Student: The target is the bacterial UPF0102 protein A2052_02450: MDRAAIGKRGEIEAARFLESRGYKVLERNYRSRYGEIDLVARDGHTVVFIEVKTRGSDRFGTPLSSVDAKKQKKILLTSQFYIESNRLFDSDLRFDVVGIQINGGKLAFELVKNAFEATEG

The starting minibinder is: MLTERQEELFRRRYEEAKAILRARGLDTDNLRLEEDPRFHDGTISFGLSGVKFPDGKARETTFAFPIE

This is the structural model for those sequences.
């Protein structure tokens, strides 16, 4: 299975995991001219924008929750397009990260809620 | 409540989760169980709070592991 297929499977599995946690997945691979968001969901009344990261078990010391500032800006701008398009101006917003680790063909999941903040500075 | 076997599996996976967080350089000194362990669909999952990230903020982290 090539890396593109692994990434797509990871996104599908992340969505299933989030649903088991009570999230309602609203969108997959939402795109704008600024970038894309892997998943958009609701966690209760909060609209959540989710980055999915897949890692092998041989990479220690790198936080799965880390999303660099350039990627954060792309996600923020794309989330604004989503909010405008769906008229969600009064909703609480959150940015989460889901990490997926593959060990012997089995998947382990890590969810970091509120992994970074939407800031204007 | 949990059976004895489920409790042992949870303890092993809890230690595994803590080791994962420590291997990433995160501070686990103030870990608390935020969500009790749940066994569902061949998976054990639980939520932790008090994980301090490099930016100094504490965050909730949920783990889900396969049951062997």
């Amino acid at each position: 299975m090539d890396r593109a297929a692994i990434g797509k499977r990871g996104e599908i599995e992340a969505a299933r995991f989030l649903e088991s946690r009570g999230y309602k997945v609203l969108e997959r691979n939402y795109r704008s001219r600024y970038g894309e968001i892997d998943l958009v969901a609701r966690d209760g009344h909060t609209v959540v924008f989710i980055e999915v990261k897949t890692r092998g078990s041989d990479r220690f010391g790198t936080p799965l929750s880390s999303v660099d500032a350039k990627k954060q800006k792309k996600i923020l701008l794309t989330s604004q397009f989503y909010i405008e398009s769906n008229r969600l101006f009064d909703s609480d917003l959150r940015f989460d990260v889901v990490g997926i680790q593959i060990n012997g063909g089995k998947l382990a999941f890590e969810l970091v809620k509120n992994a970074f903040e939407a800031t204007e500075g | 409540m949990l059976t004895e076997r489920q409790e042992e599996l949870f303890r092993r996976r809890y230690e595994e989760a803590k080791a994962i967080l420590r291997a990433r350089g995160l501070d686990t000194d103030n870990l608390r169980l935020e969500e009790d362990p749940r066994f569902h669909d061949g998976t054990i999952s639980f939520g932790l709070s008090g994980v301090k990230f490099p930016d100094g903020k504490a965050r909730e982290t949920t783990f889900a592991f396969p049951i062997e």

Tutor: Every structure and binding outcome we discuss comes from a prediction model, not from measurement.

Student: What does R24H do in the binder's first helix?

Tutor: Predicted binding is essentially unchanged, so the starting design remains our reference. R24 lies against the target's T62, P63 and L64 and forms a salt bridge with its E110. Histidine gives up that bridge but hydrogen-bonds to the target backbone at G61 and T62, which may compensate.

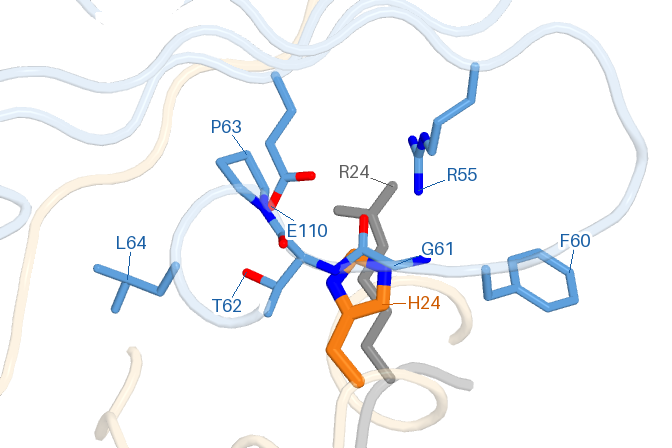
R24H near target G61, T62, L64 and E110, with the old side chain gray, the new one orange and target residues blue. Dashes in these pictures mark polar contacts in a single prediction; the text follows the consensus of the predictions, so the two can differ.

Student: What about H40S in the first strand with T62V in the fourth?

Tutor: Computed binding goes up, and this design becomes the reference. Neither residue at binder position 40 keeps a steady target contact. V62, like the threonine, rests on the target's R21 and L111 and pairs its backbone with L111. Replacing a hydroxyl with a methyl plausibly suits that leucine, though the two edits can't be credited separately.

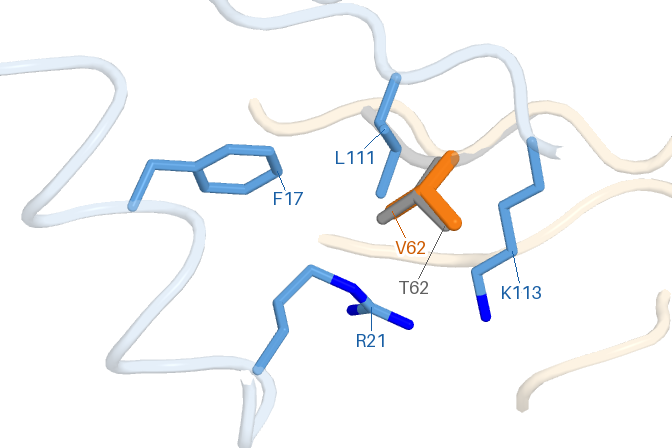
T62V beside target F17, R21, L111 and K113.

Student: Next is R59L with V62W, both in the fourth strand.

Tutor: The calculation strongly disfavors the pair and finds no reliable bound arrangement, so the reference stays. The binder's R59 hydrogen-bonds to the target backbone at N114 and A115, which a leucine side chain cannot do. Tryptophan may also be too bulky for the valine's place against L111. Either could be responsible.

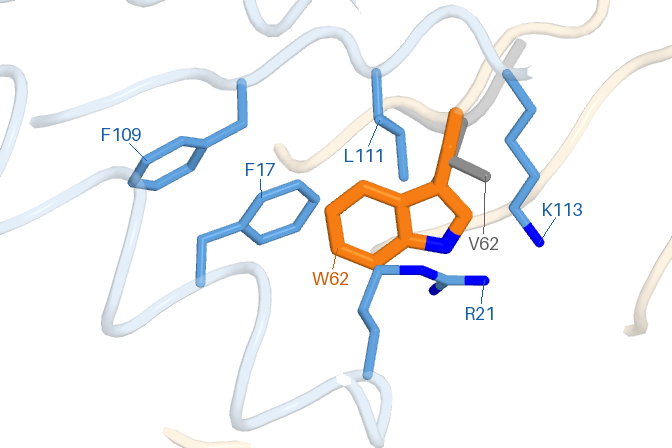
V62W laid onto the earlier design's pose, with target F17, R21, F109 and L111.

Student: And V62R by itself?

Tutor: Predicted binding is greatly reduced, and the edit is dropped. The backbone bond to target L111 survives, but the side chain no longer packs there, and its positive charge sits near the target's R21. Repulsion and lost hydrophobic contact are the likely costs.

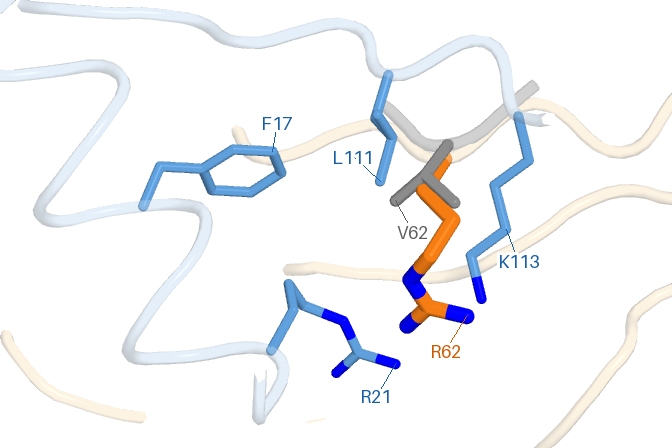
V62R with target F17, R21 and L111.

Student: How does V62I fare with A64W, further along that strand?

Tutor: Computed binding falls sharply, so neither is kept. No trustworthy complex emerges. In the reference, the binder's A64 tucks against target F17 and F109 and pairs its backbone with F109. I suspect tryptophan cannot fit where a methyl does, but isoleucine isn't tested alone.

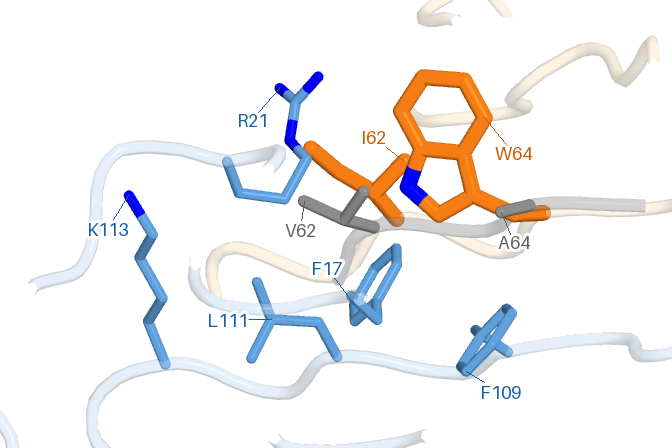
V62I and A64W with target F17, R21, F109 and L111.

Student: What happens with F53P in the third strand?

Tutor: It is heavily disfavored by the calculation, and the reference holds. F53 packs against the target's V112, whereas proline makes no lasting contact. The binder shifts, losing the salt bridge from its K57 to target E117 and the packing of its V62 on L111. Proline removes both the aromatic ring and a backbone hydrogen-bond donor, so it may disturb the binder's own sheet too.

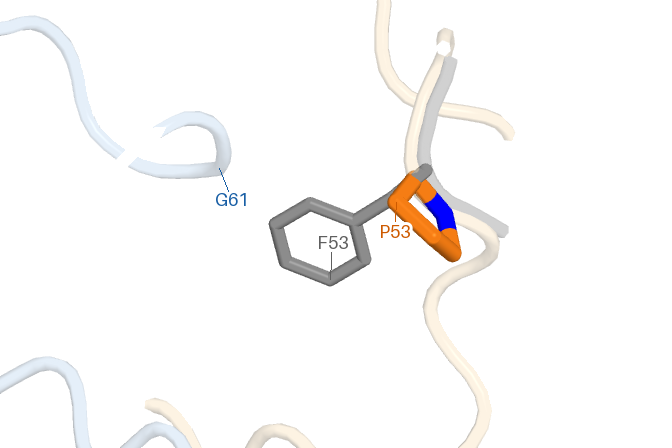
F53P near target G61, with the old binder laid onto the new pose.

Student: What about F10L in the first helix?

Tutor: Predicted binding is improved, making this the new reference. Neither side chain has a steady contact with the target. Elsewhere, the binder's S45 gains hydrogen bonds to target R21 and its F53 reaches target T62, while its R59 and P66 lose some packing. The smaller residue may let the binder settle differently, but that is an inference.

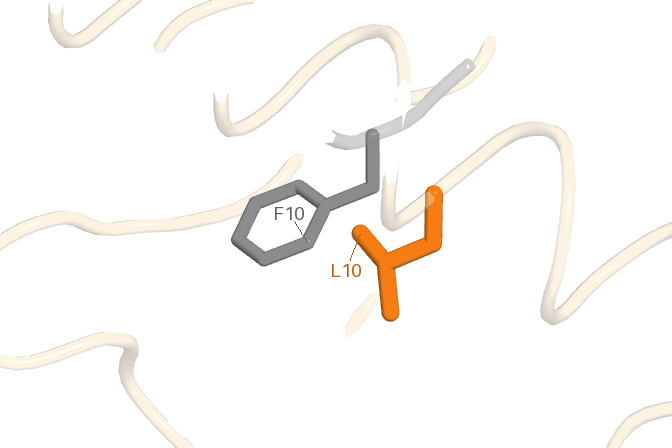
F10L, with no target residue close enough to be drawn.

Student: Then S40D together with F53E?

Tutor: Computed binding goes down, and we keep the reference. Binder position 40 only grazes target S20 either way. F53 covers the target's T62, L64 and V112, while glutamate reaches T62 and L64 but loses V112. A charge probably suits this largely hydrophobic patch poorly, although S40D could contribute.

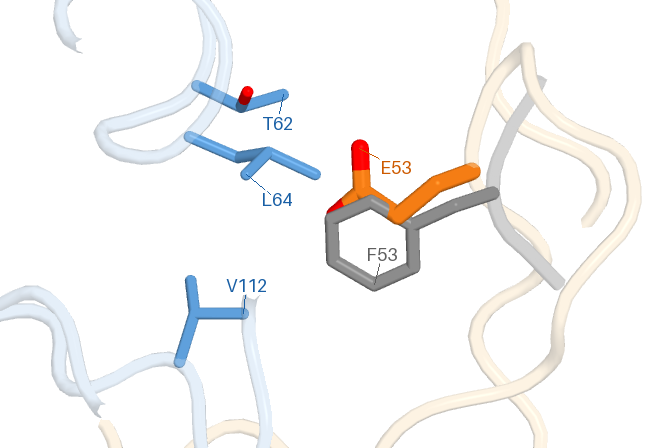
F53E with target T62, L64 and V112.

Student: How about the loop edits L26H and E68V?

Tutor: They leave predicted binding about where it was, so they aren't adopted. Binder position 26 just brushes target T62 with either residue. At the binder's tail, E68 has a hydrogen bond involving the backbone with target K106, which disappears with valine. That peripheral bond seems to matter little.

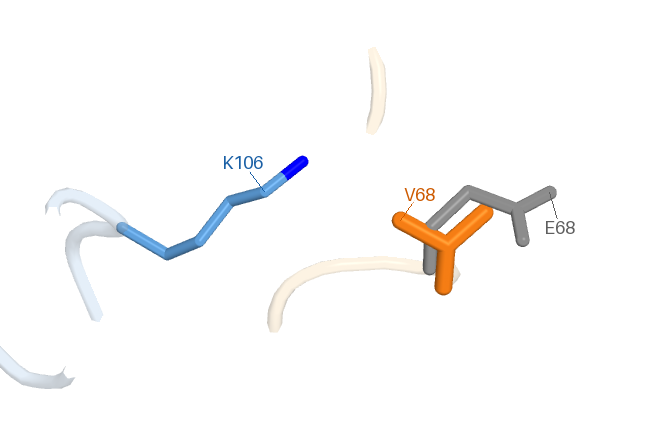
E68V beside target K106.

Student: What do T61I and V62E do in the fourth strand?

Tutor: Computed binding drops steeply, and both are discarded. The binder's residue 61 moves from target E110 to V112. E62 gains a salt bridge with target R21 and keeps the backbone pairing, but loses valine's packing on F17 and L111. Since arginine also fares badly here, hydrophobic fit probably matters more than charge, though T61I may share the blame.

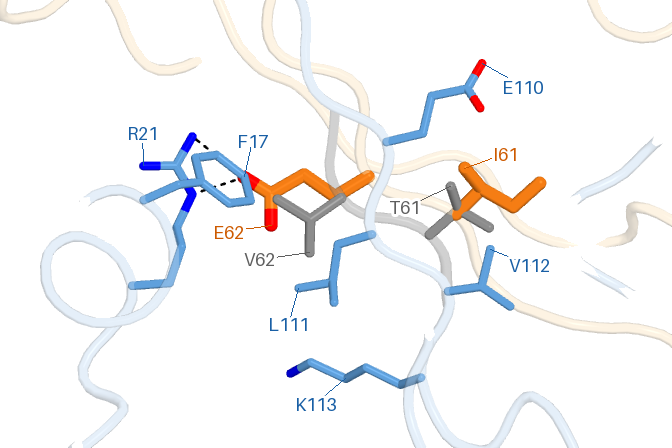
V62E and T61I with target F17, R21, E110, L111 and V112.

Student: And E60M, on the same strand?

Tutor: The calculation disfavors it, so glutamate stays. The binder's E60 pairs its backbone with target K113, lies along that lysine and forms a salt bridge with it. Methionine preserves all but the bridge, suggesting that a polar partner suits the lysine better.

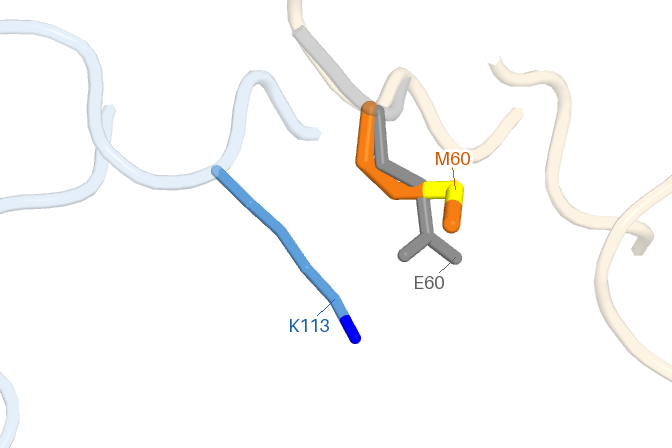
E60M beside target K113.

Student: What if the edit is E60Q, along with L26F?

Tutor: Predicted binding hardly moves, and neither does the reference. Glutamine also loses the bridge to target K113 while retaining the backbone bond and packing. The binder's F26 now rests on target T62, which leucine scarcely reaches. Either a neutral polar residue is enough at 60, or the added packing offsets a loss.

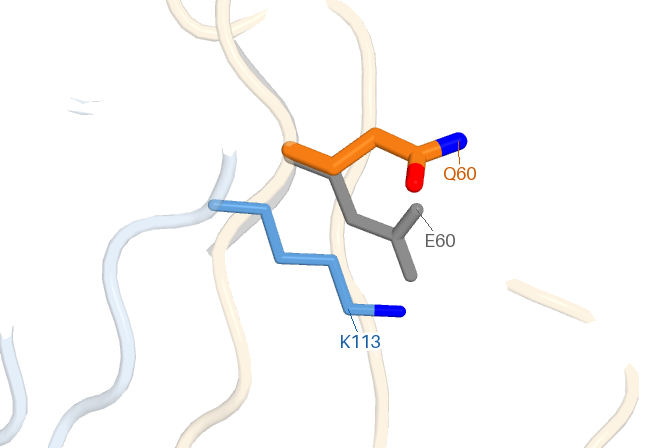
E60Q beside target K113.

Student: Next, F46E in the second strand with P66W in the fourth.

Tutor: This design is strongly disfavored by the calculation and set aside. It has no dependable pose from which to read contacts. In the reference, the binder's P66 sits against target K106 and L107, and its F46 only skims R21. Tryptophan might crowd the strand's end, or glutamate might upset the binder's fold.

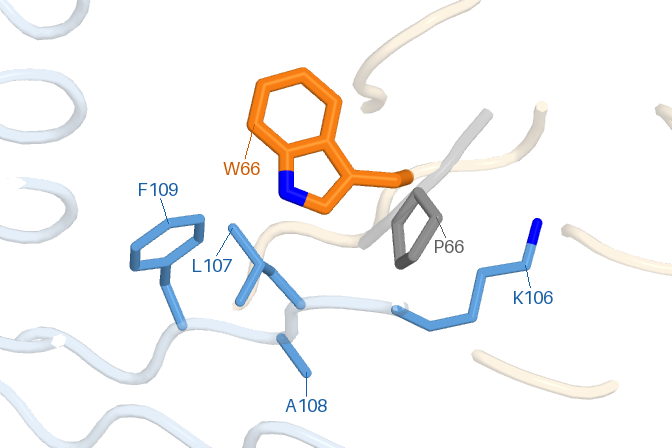
P66W with target K106, L107, A108 and F109.

Student: What does I67A do in the tail?

Tutor: Computed binding stays about level, and the edit isn't carried forward. Neither side chain holds a contact with the target. The neighboring E68 loses its bond to target K106, again at no evident cost.

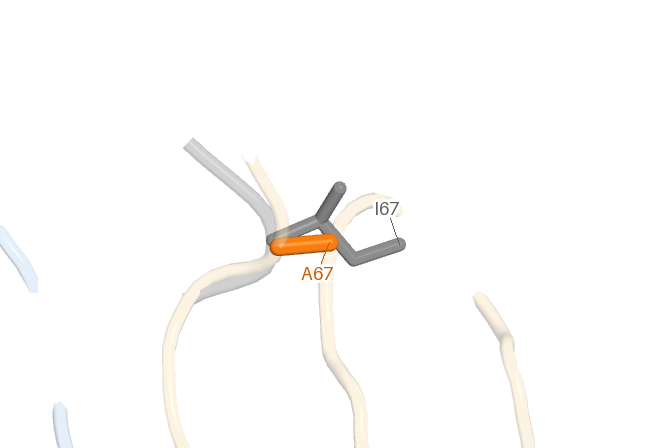
I67A, with no target residue near enough to be drawn.

Student: How about R22E in the first helix with T61V?

Tutor: The calculation favors this design, which takes over as the reference. Binder position 22 has no steady target contact before or after, and V61 lies on target E110 just as threonine does. Valine is a good strand former, and R22E makes the binder more negative, so stability or long-range electrostatics could be involved. The contacts themselves don't explain the gain.

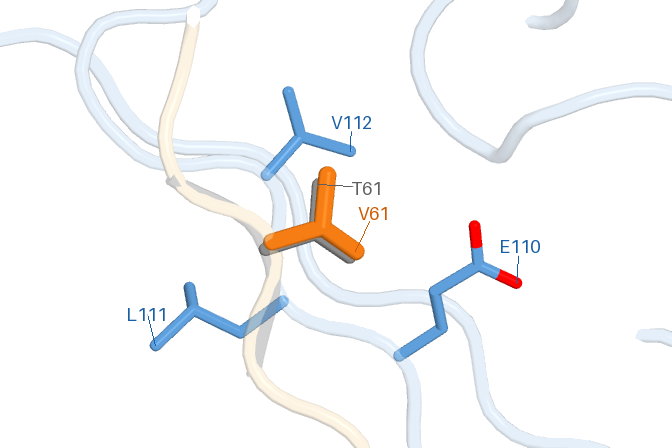
T61V with target E110, L111 and V112.

Student: And F63N in the fourth strand with E68Q?

Tutor: Predicted binding is much reduced, so the reference stands. The binder's F63 packs against target E110, but asparagine loses that contact, and Q68 loses glutamate's faint touch on K106. The binder repositions, and its R24 comes away from target G61 and T62. Given the tail's earlier tolerance, losing the aromatic ring is the likelier cause.

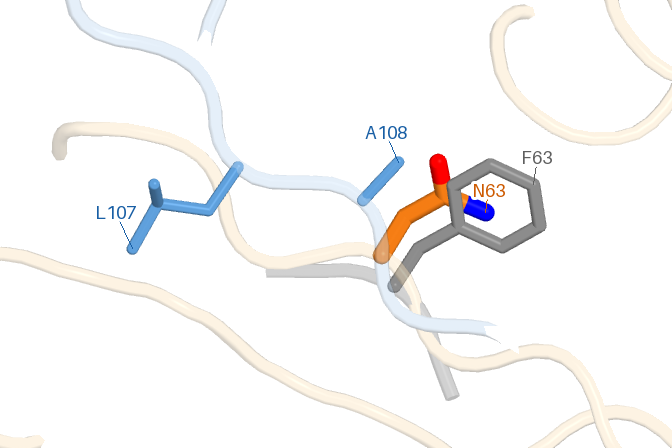
F63N near target L107 and A108, with the old binder laid onto the new pose.

Student: What about S45D in the second strand with V61I?

Tutor: Down goes computed binding, and the pair is left behind. The binder's S45 packs on target R21 and hydrogen-bonds with it. Aspartate substitutes a salt bridge, and the binder's E35 gains one too, but its D36 and R38 lose their contacts with R21. I61 still rests on target E110. Disrupting the network around R21 may outweigh the new bridges, though isoleucine could also cost something.

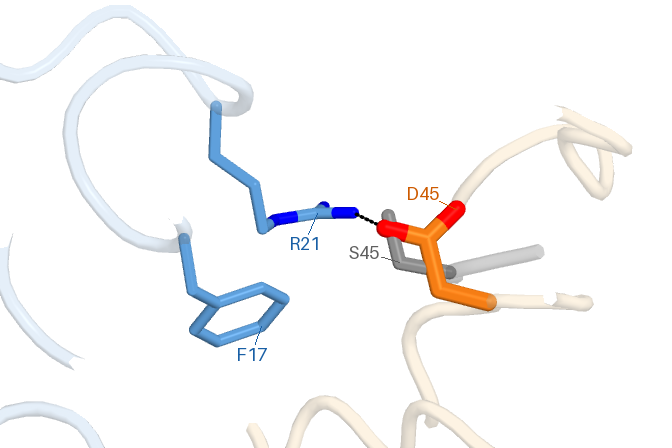
S45D with target F17 and R21.

Student: What does F46D do alone?

Tutor: It brings a large fall in computed binding and is not kept. Both residues hardly reach target R21, and the only contact lost is the packing of the binder's S45 on it. That seems too little to explain the drop. With F46E also appearing in a strongly disfavored design, I infer that phenylalanine supports the binder's own structure.

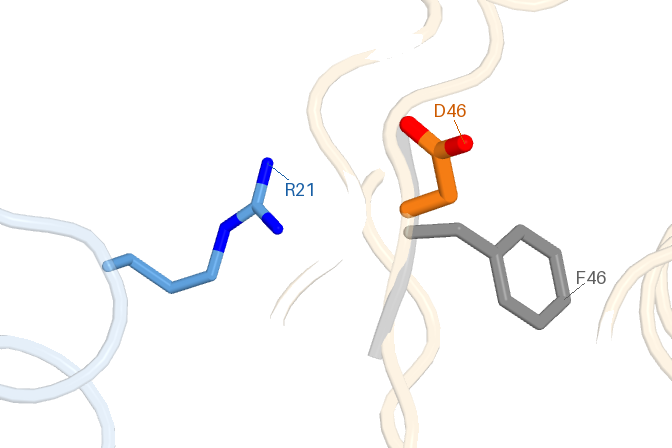
F46D near target R21.

Student: Which design is best overall?

Tutor: The one carrying F10L, R22E, H40S, T61V and T62V. Its predicted binding is far better than the start's, with a confidently modelled interface. Its sequence is: MLTERQEELLRRRYEEAKAILEARGLDTDNLRLEEDPRFSDGTISFGLSGVKFPDGKAREVVFAFPIE

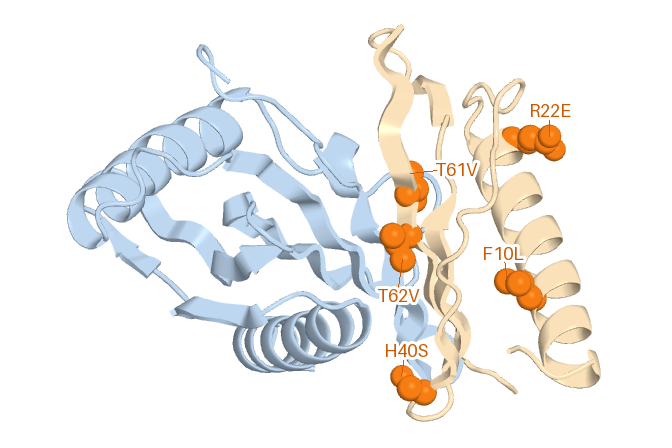
The final complex, with the target pale blue, the binder pale orange and side chains that differ from the start as orange spheres.

Student: So what does this target want from a binder?

Tutor: The predictions favor a strand that extends the target's sheet, with binder positions 60, 62 and 64 pairing backbones with target K113, L111 and F109. Along it, they favor glutamate or perhaps glutamine at 60, valine at 61, an aromatic ring at 63, and compact hydrophobic residues at 62 and 64 facing target F17. Several of these preferences rest on paired edits.

Around that strand, the favored design has F53 on the target's L64 and V112, R59 bonded to its N114 and A115 backbone, and K57 bridging to its E117. Target R21 is held by the binder's D36, R38 and S45. Binder position 24 accepts arginine or histidine, and the tail is forgiving.

The calculation disfavors charge at binder position 62, an acid replacing F46, proline at 53 and methionine at 60. Designs with tryptophan at 62, 64 or 66, or glutamate at 53, also fare poorly, though each has a second edit. A new salt bridge to target R21 is not favored when it comes at the expense of existing packing and hydrogen bonds.